The target is a TonB family protein from Sphingomonadaceae: MPEQSDVVPVQAPDDKKASALAAYQSQIWARIAARKPVGLHLSGVAMVRFVVGREGELVSVELSSSSGNTALDRLALRTVRNASPFAAPPMYVERDQLIFTIPFSFH

The starting design is an 86-residue helical minibinder: DDDAMNLIRRFLEYLARNPAVYNSRKLRKLIRKINKAAKEFLEIARRVRRKKEPSEKERRKYKRISDRLQILIVDFFMEAQEEANQ

This is the structural model for those sequences.
Amino acid sequence: MPEQSDVVPVQAPDDKKASALAAYQSQIWARIAARKPVGLHLSGVAMVRFVVGREGELVSVELSSSSGNTALDRLALRTVRNASPFAAPPMYVERDQLIFTIPFSFH
Amino acid sequence: DDDAMNLIRRFLEYLARNPAVYNSRKLRKLIRKINKAAKEFLEIARRVRRKKEPSEKERRKYKRISDRLQILIVDFFMEAQEEANQ
């Protein structure tokens, strides 16, 4: 059982770290998407920047770019807040990797 | 491309299909605010659509009224979804 992990440990941890980060990002996006109201259609795209803490808490959330529609901007920020808290990030993920910017649109 | 009109239509459809929203004091307050804001929006939208070149003041009033209505409707849907998940 332990034979293969000990033979190439450097390569295996780096691959698992990249996969863990990608999986975590997917969990974040899926949780946020699940909080979006169904059936709304609004023009524009808001860019939201947010920071996740080591225990999955939402440290901060702000617009990095307005959609040009105040209702969409408000909805985007509230959706991220309502998706928090998130799952705790994997141990390999560093603090500067827990800063996310995502687009919000409703079409 | 008229976001406010699309939101009004979606809001009315939701009320018709979800009468339980009237059990919530928060949602009833939002419905009353939306009804008032929607009336104001429809009045100014008709005036602005009839003119070839509405004034800058009229365009700004239209945007303020439209923005307020849209904010109220999205707040309604966010609150309704949050209460449904309880």

The site combines a target loop, P37 to S43, with A34 and R35 just before it and a mostly helical stretch from N69 to N82. It offers exposed backbone, nonpolar side chains such as L40, L42 and L75, and the positive charges of R74 and R78. The binder meets it with helices 1 and 4.

All structures and binding effects here are model predictions, not experimental findings. Each trial makes substitutions in the best binder so far, called the incumbent.

What does R10Q, in helix 1, do to the starting design?

Prediction: The variant is predicted to bind more tightly and becomes the incumbent. Binder R10 hydrogen-bonds to the backbone of target V38, whereas Q10 bonds to the backbone of target G39 and H41 and rests against L40 and H41. Binder N6 also gains contact with that histidine. The shorter amide, able both to donate and to accept hydrogen bonds, seems to suit this loop.

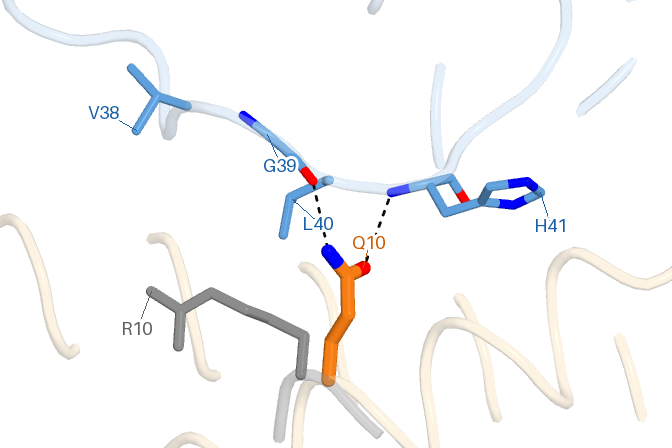
R10Q beside target V38, G39, L40 and H41, with the old side chain gray, the new one orange and target residues blue. These views use one predicted model apiece and draw its polar contacts as dashes; the text follows the consensus of the predictions, so the two can differ.

How does M78D/E82D, in helix 4, fare?

Prediction: Much weaker binding is expected, so the incumbent stays. Binder M78 lies against target P37, L75, R78 and T79. Aspartate keeps the proline contact and forms a salt bridge with target R78, but loses the others. Shortening binder E82 removes its links to target R78 and N82. The new charge pair probably cannot repay these losses.

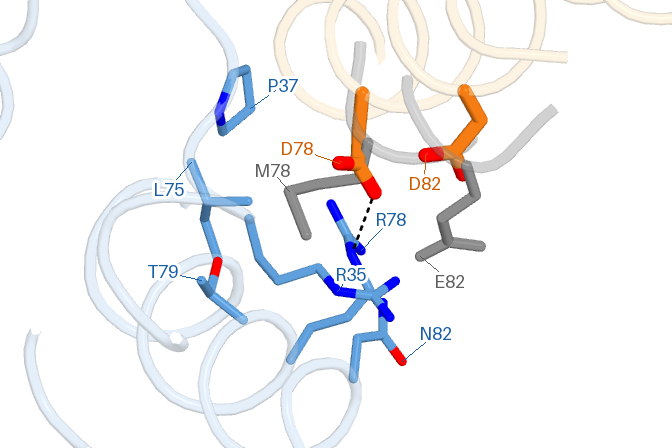
M78D/E82D with target R35, P37, L75, R78, T79 and N82.

What happens with L7D/Q10I in helix 1?

Prediction: This design is predicted to bind far more weakly and is dropped. It cannot be placed reliably on the target, so only the old contacts offer clues. Aspartate puts a charge where binder L7 meets target L42, and isoleucine lacks the amide with which binder Q10 bonds to the loop. Either could be costly.

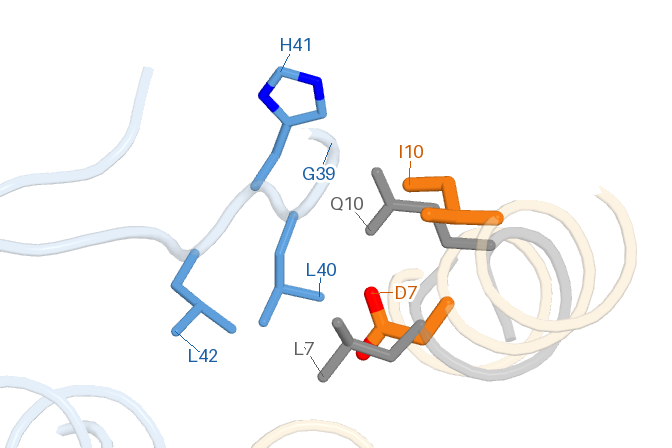
L7D/Q10I near target G39, L40, H41 and L42.

And L7Y/F77L/Q81E, spread over both contacting helices?

Prediction: Modelled binding is far weaker, and the incumbent stands. In the incumbent, L7 and F77 touch target L42 and L40 respectively, while Q81 bonds to the backbone of target A34 and R35. The variant has no dependable placement. Resizing the hydrophobic side chains may spoil their fit, and glutamate cannot donate hydrogen bonds as glutamine does.

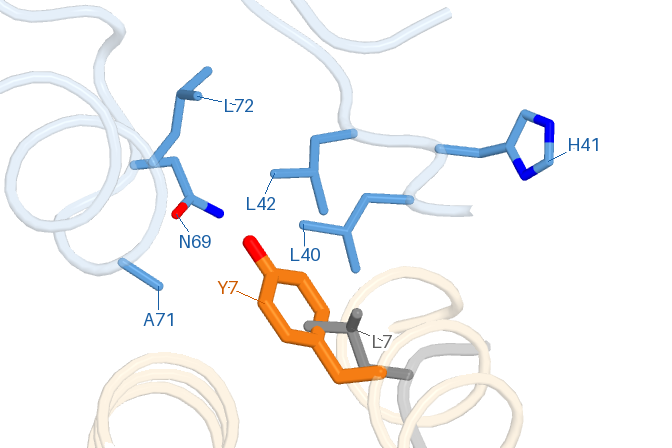
L7Y among target L40, H41, L42, N69, A71 and L72.

What follows from I71N/V74I/M78F along helix 4?

Prediction: The variant is expected to bind much more weakly and is set aside. Binder I71 covers target T70, A71 and R74, but asparagine reaches only the arginine. Binder I74 and F78 keep their predecessors' partners, while D3, in helix 1, loses its hold on target L42 and S43. Lost nonpolar contact or a shift caused by the larger side chains could be responsible.

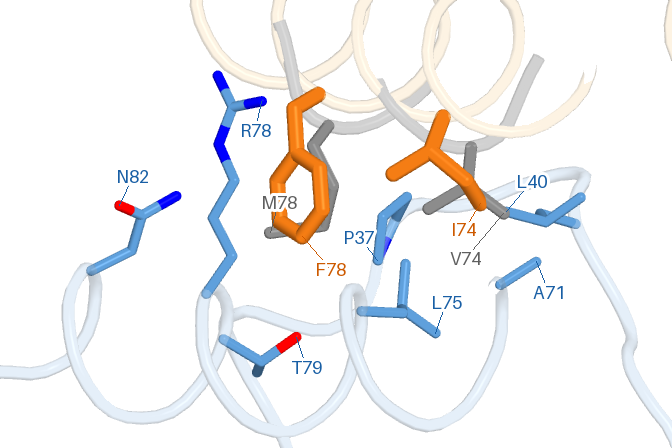
V74I/M78F facing target P37, L40, A71, L75 and R78.

How does the binder respond to L15A/M78V, in helices 1 and 4?

Prediction: It is predicted to bind more tightly, and both substitutions are carried forward. Binder position 15 makes no lasting target contact as either residue. V78 keeps methionine's contacts with target P37 and R78 but gives up L75 and T79. Elsewhere some contacts fade, while binder K63, V74 and Q81 gain target T70, L40 and P37 respectively. The smaller side chains may let the helices settle differently, though neither substitution can be credited alone.

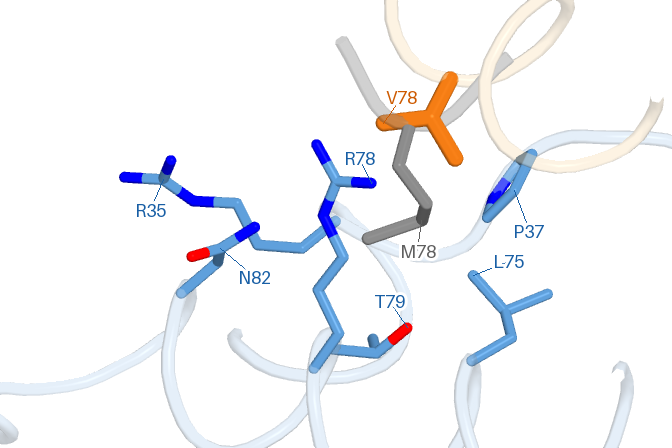
M78V with target R35, P37, L75, R78, T79 and N82.

What about R25K/K29R in helix 3?

Prediction: Computed binding is about the same, so the incumbent is retained. Neither position engages the target before or after, and both stay positive. Binder D3 loses its contacts with target L42 and S43, and binder F77 gains one with target G39, with no evident net effect.

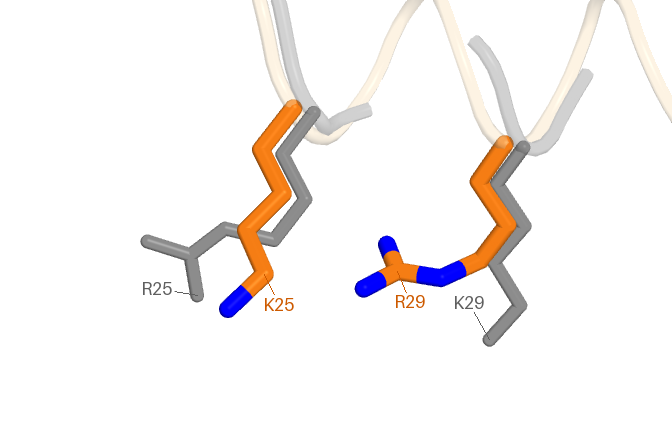
R25K/K29R, with no target residue near enough to draw.

Where does Q10R/I71T/Q81M lead?

Prediction: It leads to much weaker predicted binding and is discarded. Arginine at binder position 10 still hydrogen-bonds to the loop but no longer nestles against target L40 and H41. Binder T71 loses target A71, and M81 trades glutamine's contact with target P37 and backbone bond to V38 for contacts with R35 and K36. Undoing the favorable R10Q probably contributes, alongside the other losses.

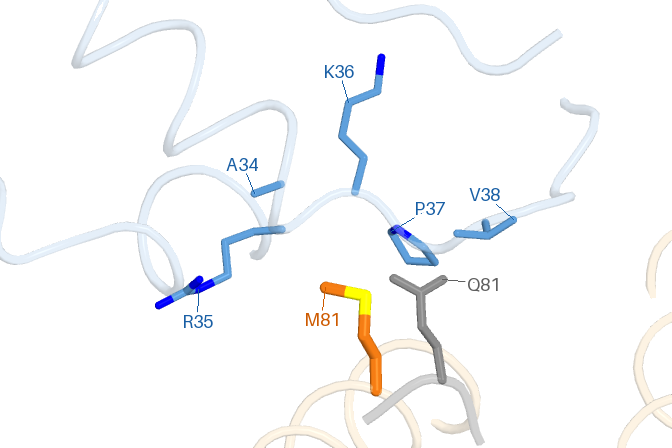
Q81M beside target A34, R35, K36, P37 and V38.

What is the effect of Q10L/Q70F/V78Y?

Prediction: The design is predicted to bind far more weakly, leaving the incumbent in place. Its position on the target is uncertain. Binder Q10 and Q70 hydrogen-bond to the target's loop backbone and N69 respectively, which the leucine and phenylalanine side chains cannot do. That is a plausible cost, but it cannot be separated from the effect of tyrosine at the position facing target P37 and R78.

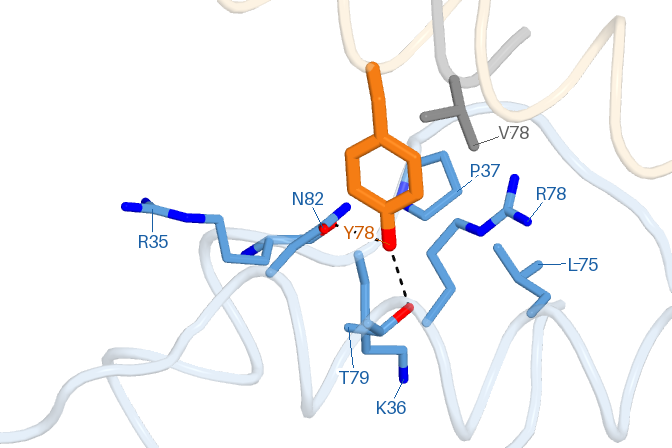
V78Y near target R35, K36, P37, L75 and R78.

How do I71L/F77I, both in helix 4, compare with the incumbent?

Prediction: The variant is modelled to bind more weakly and is not kept. Binder position 71 still touches target A71 and R74, and position 77 still touches target L40, so the contacts do not explain the decline. Side-chain shape may matter here as well as hydrophobicity.

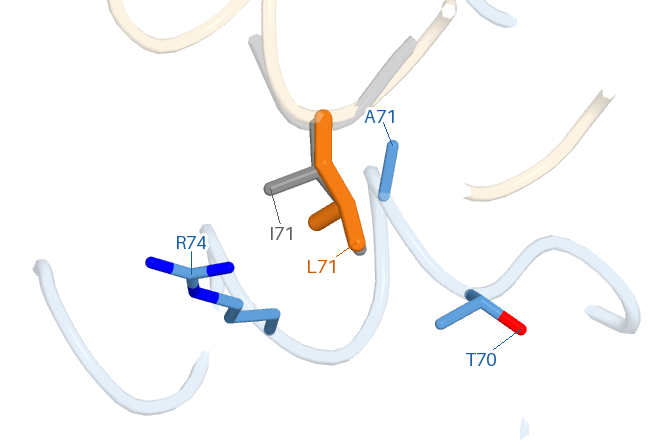
I71L against target T70, A71 and R74.

What if leucine and valine trade places, as L7V/V74L?

Prediction: Far weaker binding is predicted, and the swap is rejected. Binder L7 sits against target L42, and binder V74 against target L40 and L75, but no trustworthy arrangement emerges for their replacements. A carbon removed on one helix is apparently not made good by a carbon added on the other.

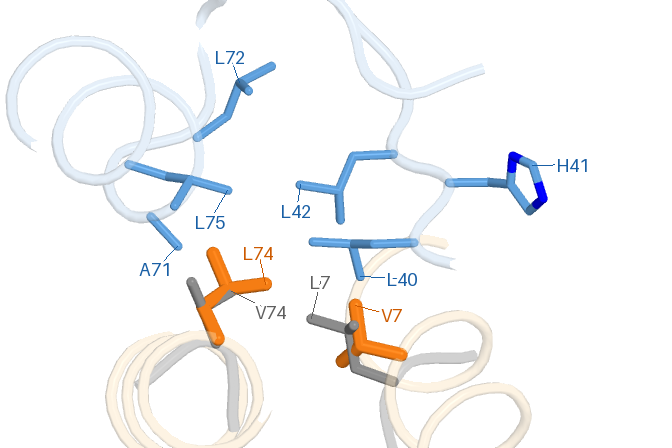
L7V/V74L among target L40, H41, L42, A71, L72 and L75.

What comes of D3N/N6A, near the start of helix 1?

Prediction: Expected binding is essentially unchanged, and the incumbent remains. Like aspartate, binder N3 touches target L42 and hydrogen-bonds to the side chain and backbone of S43, though the bond to target N69 goes. Binder position 6 only grazes target H41 in either form. This suggests that the charge at position 3 is dispensable.

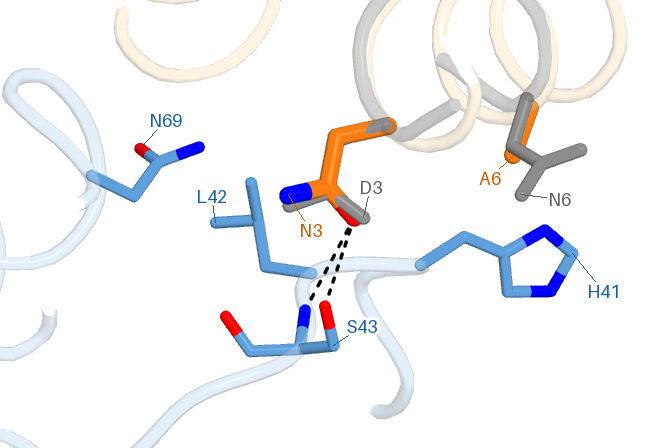
D3N/N6A with target H41, L42, S43 and N69.

How does V74A/V78K/Q81N, in helix 4, turn out?

Prediction: This binder is expected to bind much more weakly and is abandoned. Its bound position is unresolved. Alanine offers less surface to target L40 and L75, lysine would bring a positive charge near target R78, and asparagine may fall short of the target V38 backbone that glutamine reaches.

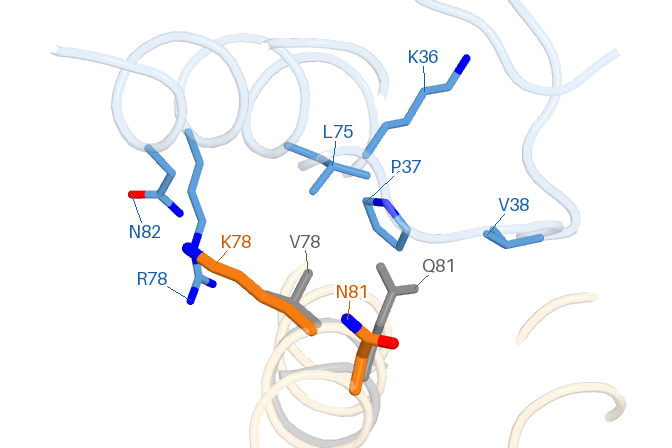
V78K/Q81N laid onto the earlier design's pose, with target K36, P37, V38, L75, R78 and N82.

Does R59M, earlier in helix 4, make a difference?

Prediction: Modelled binding stays about level, and the substitution is not adopted. Neither arginine nor methionine holds a contact with the target. Binder N6 moves against target H41, to no apparent benefit.

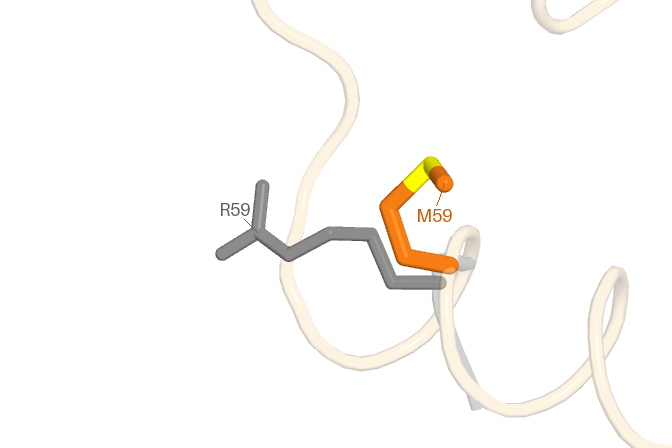
R59M, with no target residue close enough to show.

What does D1Q/L12R/N85R do?

Prediction: The variant is predicted to bind more tightly and becomes the incumbent. Binder position 1, in a loop, and position 12, in helix 1, have no stable target contact before or after. Nor does N85, at the end of helix 4, but the longer arginine hydrogen-bonds to the backbone of target A34, despite the like charge of target R35 nearby.

Binder L7, F77 and E82 also gain contacts with target L40, G39 and N82 respectively, while binder Q10 loses part of its hold on the loop and K63 its bond to target T70. The new backbone bond may help, but so may the other substitutions.

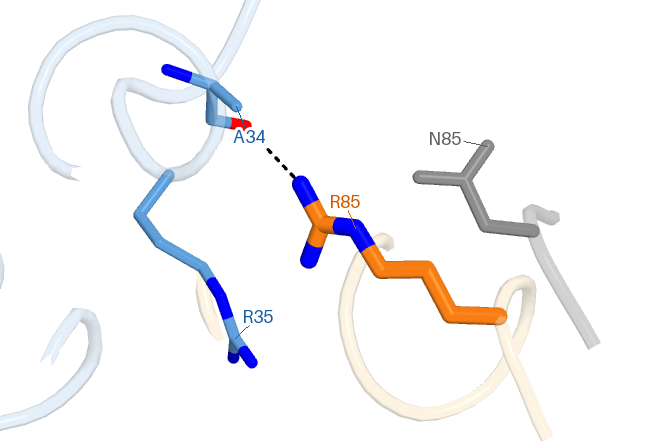
N85R beside target A34 and R35.

How does Q70N/V78W, in helix 4, fare?

Prediction: Predicted binding is much the same, so the incumbent is kept. Tryptophan retains valine's contacts with target P37 and R78 and adds L75, T79 and N82. However, binder N70 loses glutamine's bond to target N69 and only brushes A71, and binder E82 and R85 lose their hydrogen bonds. Gains and losses may cancel. Bulk alone at position 78 is therefore an unlikely explanation for the earlier results with phenylalanine and tyrosine.

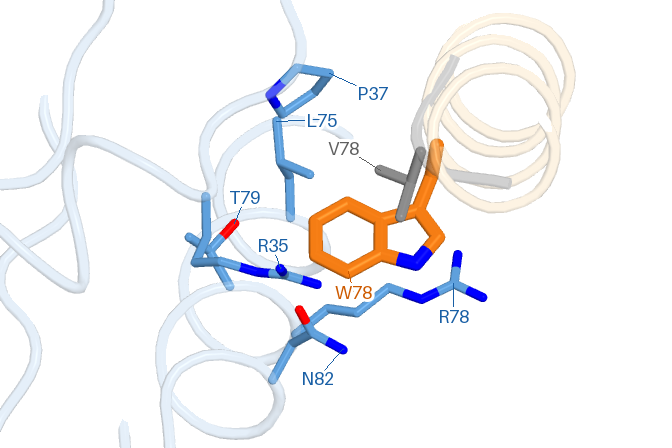
V78W with target R35, P37, L75, R78, T79 and N82.

What happens with D3E/F77D, in helices 1 and 4?

Prediction: The design is computed to bind far more weakly and is not retained. No reliable complex is obtained. Glutamate lengthens a side chain that bonds to target S43 and N69, and aspartate replaces the ring lying on target G39 and L40. Since binder position 3 has lost contacts before without penalty, the charge at 77 is the likelier cause, though it is not tested alone.

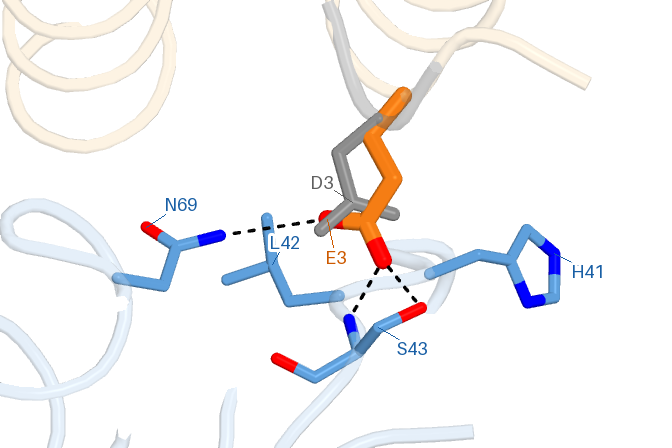
D3E near target H41, L42, S43 and N69.

The best design overall carries D1Q/R10Q/L12R/L15A/M78V/N85R and is predicted to bind far more tightly than the start, with a confidently modelled interface. Its sequence is: QDDAMNLIRQFREYAARNPAVYNSRKLRKLIRKINKAAKEFLEIARRVRRKKEPSEKERRKYKRISDRLQILIVDFFVEAQEEARQ

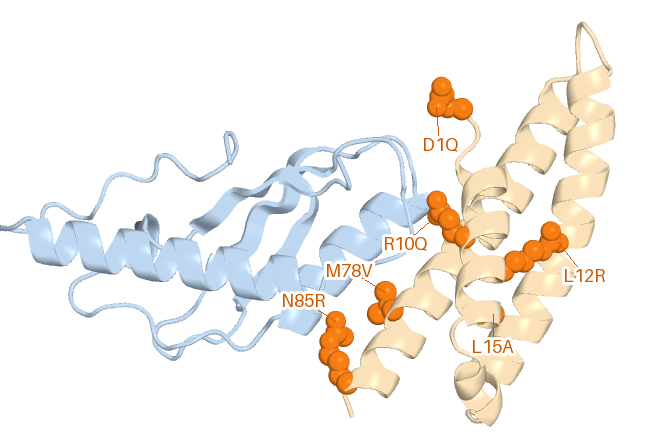
The whole final complex, with the target pale blue, the binder pale orange and side chains that differ from the start as orange spheres.

Against this target, the predictions favor a closely fitted nonpolar center: binder L7 on target L40 and L42, binder F77 on target G39 and L40, binder V74 on target L75, and binder I71 on target A71 and R74. Binder position 78, facing target P37 and R78, appears to prefer a hydrophobic side chain but allows sizes from valine to tryptophan.

Around that center, they favor hydrogen bonds to the target's backbone, from binder Q10 to H41, Q81 to V38, D3 or N3 to S43, and possibly R85 to A34. Binder Q70 and E82 bond to target N69 and N82. Binder D75 pairs with target R74 and R78, although no trial tests its importance.

The predictions argue against charges at binder positions 7, 77 and 78, small polar residues at 71, and replacing glutamine at 10 or 81. Even conservative swaps at 7, 71, 74 and 77 accompany weaker predicted binding. Most of these warnings come from combined substitutions, so they apply more firmly to the combinations than to any single residue.